User: The target is a metallopeptidase family protein from Actinomycetota.

Target sequence: MTHLSREQFEDAVGEALDGVPQRFLDRLDNVVFQVEDEPSPEQLAQACVAHGEGELLGLYVGIALPDRGEGYGWGALPDQIFLFSGPIQRLSHSREQVIEQIRVTLLHEIGHYFGLDDARLHELGWG

Starting minibinder: MREKLPIRLRLTFYDPDGDPYSEWFLSTIPKDATEEEKEEALSKVIKFIEVAFNEFIKEVKKKQ

Predicted complex (target, then binder):
């Protein structure tokens, strides 16, 4: 496990984002990425049915792009992608592994934004 | 197909202990955006800032 300060972890998020293919980032509309130390019980419950085990590294909450309707747009609340720094650091053994784990987690949650399910994301190597 | 420009923002708040709380906003705007489309894009940015500020205040209160 790794111990990064909050500031070091946020710097690692920035580096991981630089490693996400630009074509995926350029297609995101009205999306927020944010860091929390640990998932809440509500977040764990929300994710548990889909994943069923272990630590929750990230979570997408929002209206996936294929499901957006006509009323979306004007002042719409952003979709949220959460990264959980505790779980990510517990699974990582170096700063470089933290950056890579964040990148993989981001790609997984971005996949949900595009409407891909977990089985499809796993087939693509996105977690 | 309309060409789009990325909008990328990082917003960082610092709590009383000096710890950062950042959120990253990713969106787009058409390169040839109309005035209405520019206003719509701005409304999303404003909403992002509003939500981020409120979440930060909640996080600071949790630490107390």
């Amino acid at each position: 496990m790794t111990h990064l300060s909050r500031e070091q972890f946020e710097d690692a998020v920035g580096e991981a984002l630089d490693g996400v293919p630009q074509r995926f980032l350029d297609r995101l509309d009205n999306v927020v990425f944010q860091v929390e130390d640990e998932p809440s019980p509500e977040q764990l419950a929300q994710a548990c049915v889909a994943h069923g085990e272990g630590e929750l590294l990230g979570l997408y909450v929002g209206i996936a792009l294929p499901d957006r309707g006509e009323g979306y747009g004007w002042g719409a609340l952003p979709d949220q992608i959460f990264l959980f720094s505790g779980p990510i650091q517990r699974l990582s053994h170096s700063r470089e592994q933290v950056i890579e784990q964040i990148r993989v987690t981001l790609l997984h949650e971005i996949g949900h934004y595009f409407g891909l399910d977990d089985a499809r994301l796993h087939e693509l190597g996105w977690g | 197909m309309r060409e789009k420009l990325p909008i990328r923002l990082r917003l960082t708040f610092y709590d009383p202990d000096g710890d950062p709380y950042s959120e990253w906003f990713l969106s787009t705007i058409p390169k040839d955006a109309t005035e209405e489309e520019k206003e719509e894009a701005l409304s999303k940015v404003i909403k992002f800032i509003e939500v981020a500020f409120n979440e930060f205040i909640k996080e600071v209160k949790k630490k107390q």

All structures and binding outcomes here are computed, not measured.

Binder E59, on the helix, has no lasting contact with the target. Would E59Q disrupt binding?

Expert: No, it enhances predicted binding, and this variant becomes the working design. Q59 makes no stable contact in this model either. Binder P6 and S43 now meet target D26 and W74, respectively, but nothing at the mutated site explains the gain.

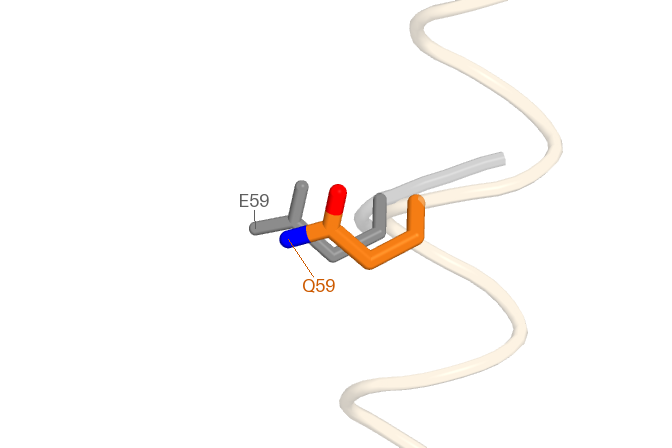
E59Q, with the old side chain gray and the new one orange; target residues, blue in close-ups, are too distant to appear here. Dashes in these pictures mark polar contacts in a single prediction; only those that persist from model to model count as bonds in the text.

User: Binder E23, on the second strand, lies against target V32 and Q34. With E23S, which way would binding move?

Expert: Sharply upward, the predictions say, so E23S is kept. S23 hydrogen-bonds to target Q34, while binder V51 reaches target P78 and binder E55 reaches target Q34 and E36. The smaller, uncharged side chain probably lets the helix settle against this acidic target.

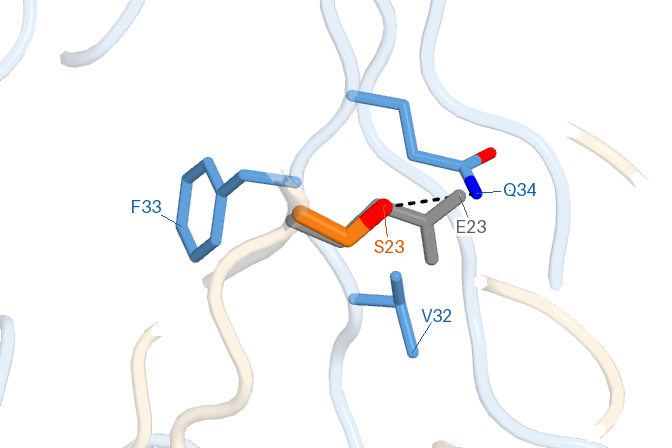
E23S beside target V32, F33 and Q34.

User: Binder L26 touches target L25, L28 and F33 and pairs its backbone with N30 and V31. Binder K47 touches target L77. Would L26R+K47N lose grip?

Expert: No, its predicted grip tightens, and both mutations carry forward. R26 keeps these contacts except F33. N47 still touches target L77 and adds hydrogen bonds to the backbone of G75 and A76. A short amide may suit that loop, though neither mutation is tested alone.

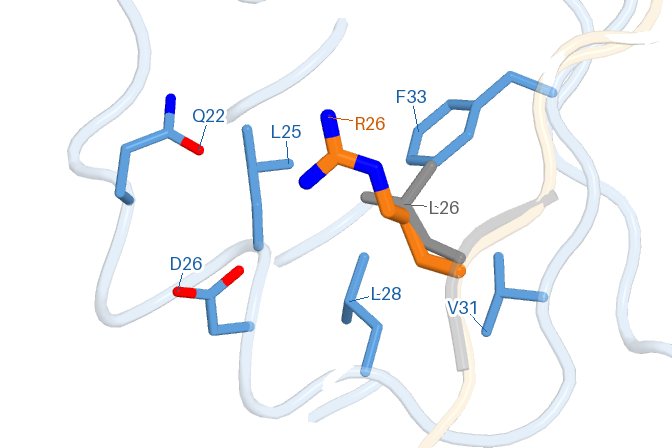
L26R among target L25, L28, V31 and F33.

User: Binder P6 rests on target D26, while binder K44 forms a salt bridge with target D29 and touches N30 and G73. Is P6K+K44V a poorer binder than the working design?

Expert: No, it is predicted to be equivalent, and is not kept. K6 gains a salt bridge to target D26, while V44 retains only N30. One bridge may offset the loss of the other.

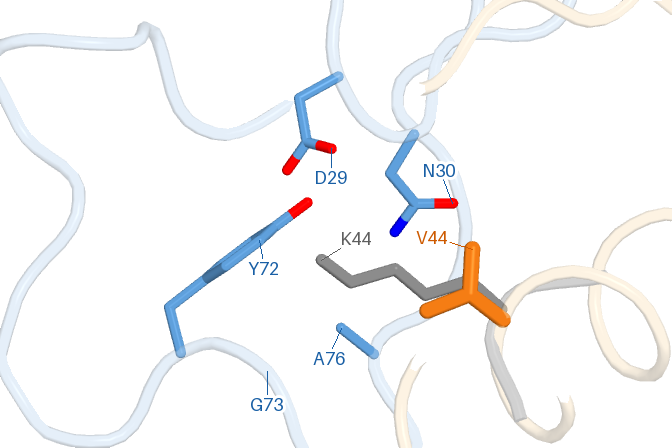
K44V near target D29, N30 and G73.

User: Binder E55 touches target Q34 and the similarly charged E36. Does E55D hurt or help?

Expert: Neither, in the model, so E55 stays. The shorter D55 still touches target Q34 and no longer rests on E36, but its charge remains close, so any repulsion probably persists.

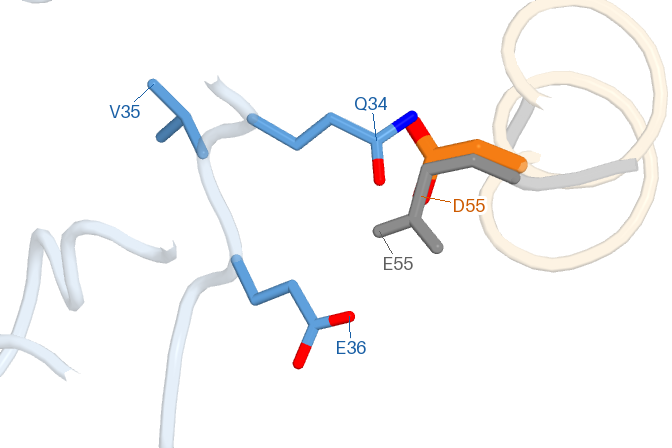
E55D beside target Q34, V35 and E36.

User: Binder R8, on the first strand, grazes target Q22 and D26. Does R8K give better affinity?

Expert: No, expected affinity is about equal, and R8 remains. K8 only brushes target Q22. Swapping one positive side chain for another at the rim plausibly matters little.

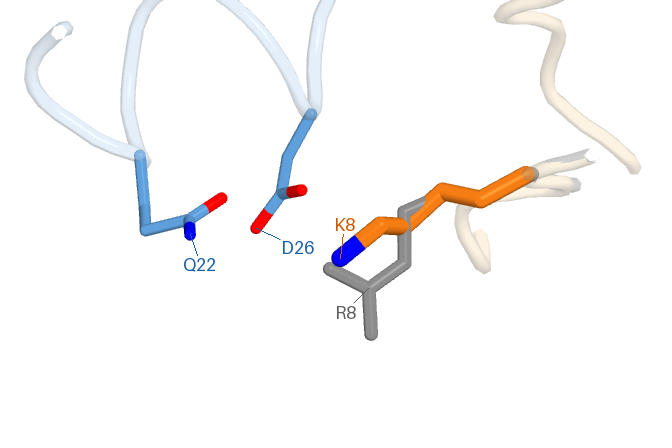
R8K near target Q22 and D26.

User: Back at binder E55, next to target Q34 and E36, would E55K disrupt binding?

Expert: No, modelled binding looks undisturbed, and the working design stands. K55 hydrogen-bonds to target Q34 and forms a salt bridge with E36. However, binder K58 loses its own bridge to E36, and binder Q59 loses a hydrogen bond to target R6. The new contacts may simply replace existing ones.

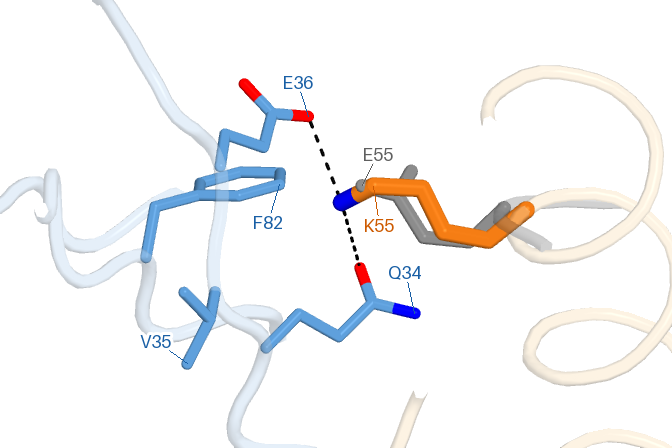
E55K with target Q34, V35, E36 and F82.

User: Binder F48, on the helix, sits against target V32. If the working design acquires F48Y, where does binding go?

Expert: Probably nowhere; the prediction is flat, so F48 stays. Y48 keeps the V32 contact, although binder S23 loses its bond to target Q34. The added hydroxyl appears to find no partner on the target.

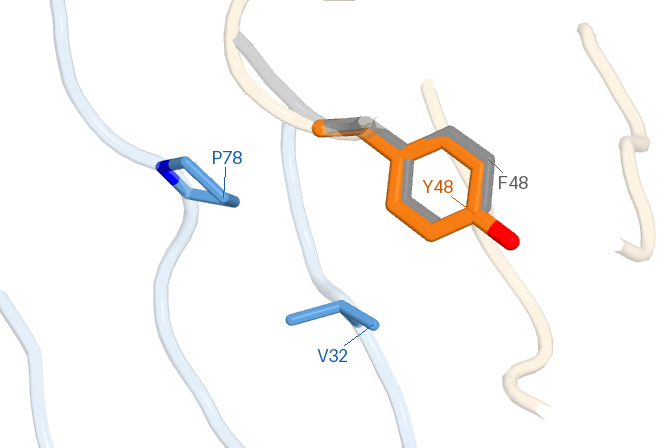
F48Y beside target V32 and P78.

User: Binder K58 has that salt bridge to target E36. Would K58L loosen the grip?

Expert: No, the computed grip is about the same, and the mutation is set aside. L58 has no consistent target contact, which suggests the bridge contributes little, as is common for charge pairs exposed to water.

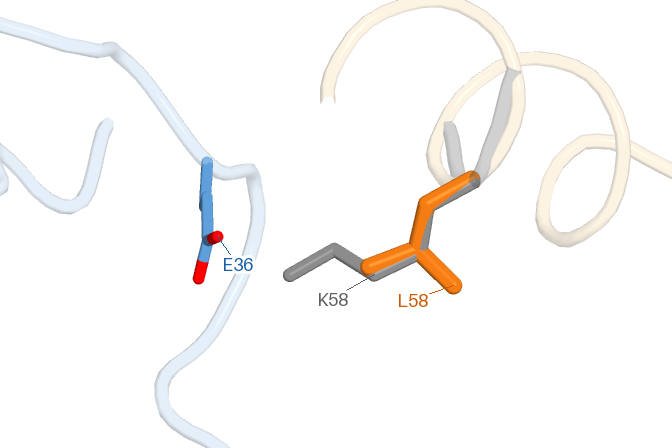
K58L near target E36.

User: Binder R26 lies against target L25 and L28. Is the R26F variant a poorer binder?

Expert: No, it is a comparable one by prediction, so R26 is retained. F26 touches target L17 and F33 as well, and keeps the backbone bonds to N30 and V31. The ring fits this hydrophobic patch, but arginine's long carbon stem may already cover enough of it.

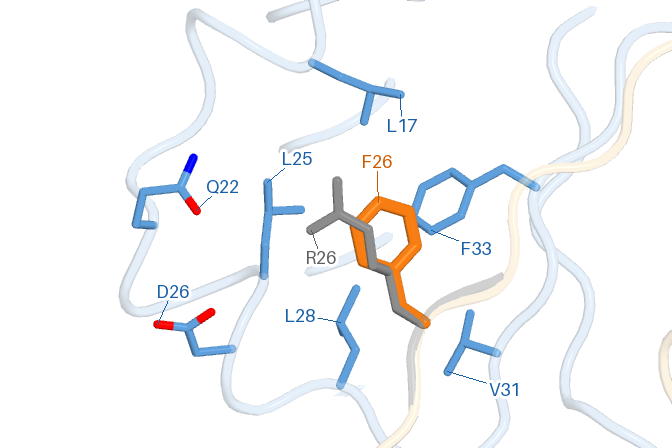
R26F among target L17, L25, L28 and F33.

User: Binder E40, on the helix, contacts target G73 and W74. Say whether E40Q hurts or helps.

Expert: Neither, as modelled, and E40 stays. Q40 only skims those residues. Binder S43 and N47 also lose their bonds to target G75, and S43 leaves W74, so these loop contacts seem able to loosen at little cost.

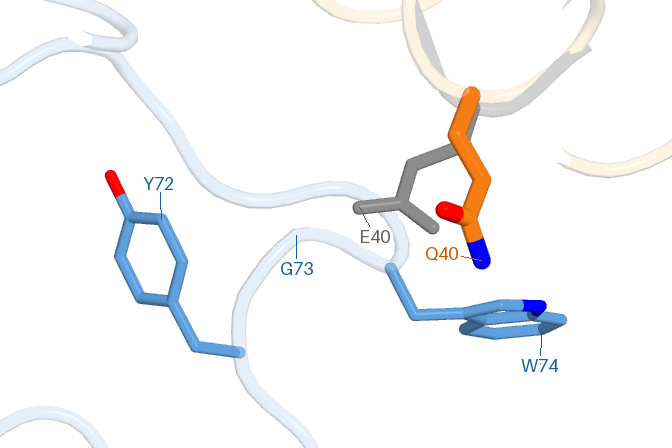
E40Q beside target Y72, G73 and W74.

User: Binder R26 covers target L25 and L28, and binder A52, on the helix, just reaches target Q34. Does R26A+A52F improve affinity?

Expert: No, predicted affinity is far poorer, and the pair is dropped. A26 keeps its backbone bonds and target L28 but loses L25, while F52 finds no stable target contact. Binder P20 comes away from target R6 and E10, and binder S23 trades its bond to target Q34 for one to the F33 backbone. Alanine may leave the patch underfilled, or the bulky F52 may shift the helix against the strands. Neither mutation can be blamed separately.

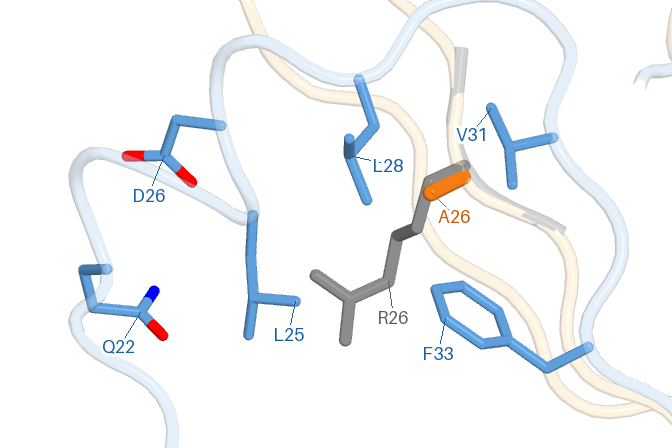
R26A among target L25, L28, V31 and F33.

User: Binder S43 touches target W74 and hydrogen-bonds to the G75 backbone. Would S43Q disrupt binding?

Expert: No, binding looks unaffected in the prediction, and S43 remains. Q43 makes only glancing contact with target G75, and binder K44 leaves target G73. Again, this stretch of loop seems forgiving.

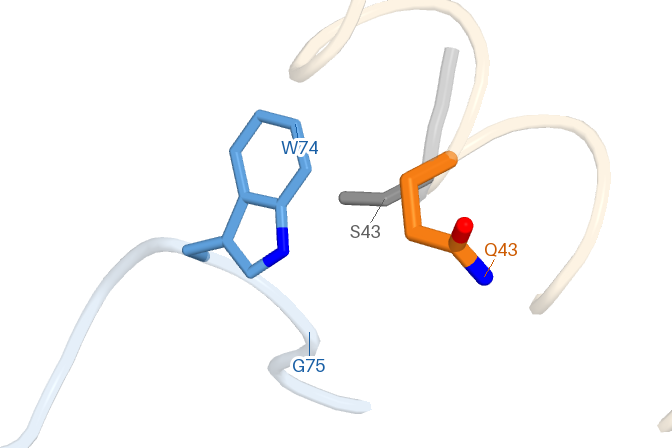
S43Q near target W74 and G75.

User: Returning to binder F48, against target V32, which direction would F48W move binding?

Expert: Most likely neither; computed binding stays level, and the working design is unchanged. W48 still meets target V32, and binder D19 picks up target R6. All three aromatic residues fare alike here, suggesting phenylalanine already supplies enough surface.

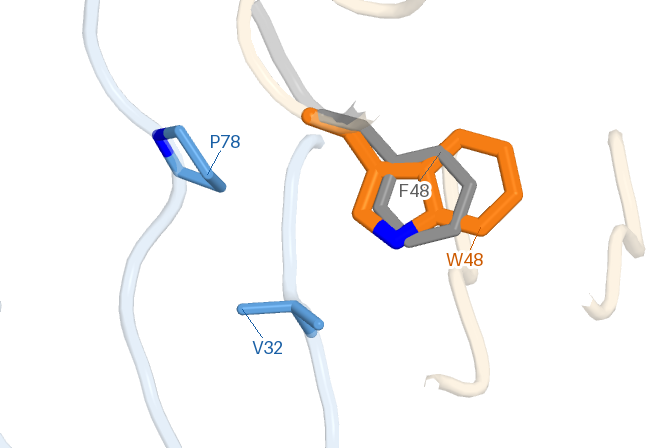
F48W beside target V32 and P78.

User: Binder F25, on the second strand, touches target N30 and V31. Would F25W lose grip?

Expert: No, its grip is expected to stay the same, so F25 is kept. W25 touches target N30 and V32 and hydrogen-bonds to N30. Binder T28 loses its backbone bond to target D29, which may cancel any benefit.

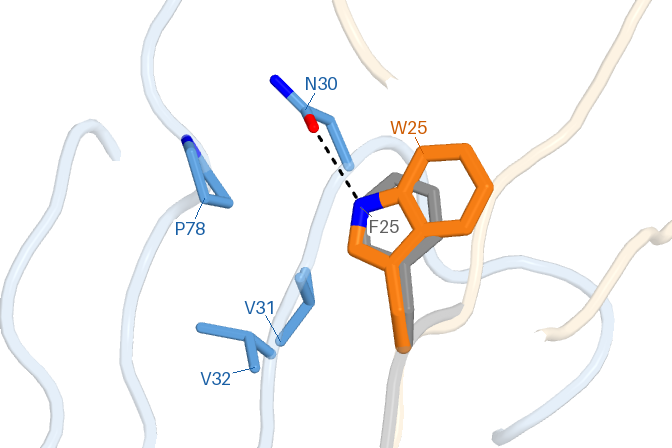
F25W with target N30, V31, V32 and P78.

User: Binder T28 hydrogen-bonds to target D29 through both backbone and side chain, and binder K58 pairs with target E36. Is T28I+K58L a poorer binder?

Expert: No, it is modelled as equivalent, and is not adopted. I28 rests against target D29 without hydrogen bonds, L58 loses the bridge, and binder W24 leaves target V35. Since K58L alone is neutral, the T28 bonds also appear dispensable.

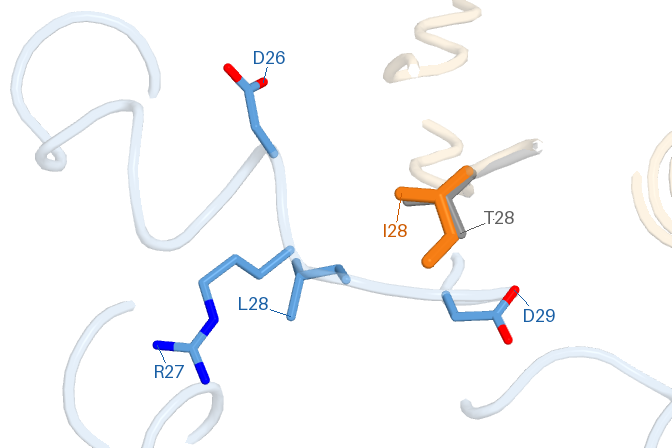
T28I near target D26, R27, L28 and D29.

User: Which design ranks highest, and what does this target want from a binder?

Expert: The best is E23S+L26R+K47N+E59Q, predicted to bind far better than the start, with a confidently modelled interface.

Final sequence: MREKLPIRLRLTFYDPDGDPYSSWFRSTIPKDATEEEKEEALSKVINFIEVAFNEFIKQVKKKQ

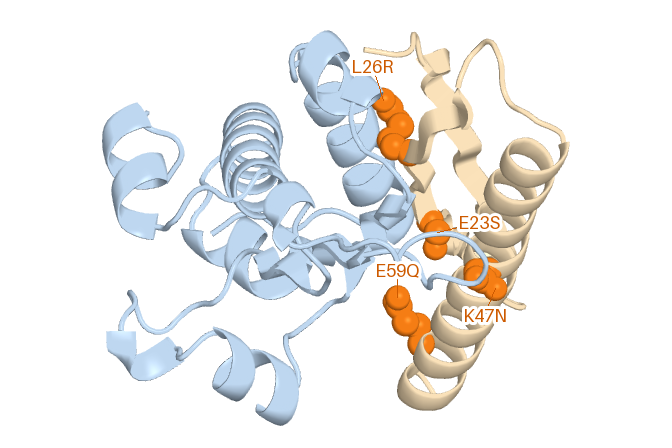
The final complex, with the target pale blue, the binder pale orange and side chains that differ from the start as orange spheres.

The predictions favor a binder strand that pairs with the target's own, through backbone bonds from binder W24 to target F33 and from binder R26 to target N30 and V31. The large W24 ring covers target V13, L17 and F33, while binder R10, P20 and S22 gather around target E10. Of these binder positions, only 26 is varied, so the others' roles rest on structure alone.

The clearest preference is for a small polar serine over glutamate at binder position 23, facing target Q34. Position 26 accepts a long or aromatic side chain over target L25 and L28, and any of the three aromatics serves at 48 against target V32. Neutral glutamine is favored over glutamate at 59. Asparagine at 47 bonds to the target loop's backbone, though its gain is seen only together with R26.

The predictions give little reason to chase peripheral salt bridges or larger rings at binder positions 25 and 48. The change they argue against is shrinking position 26 to alanine while placing a bulky ring at 52.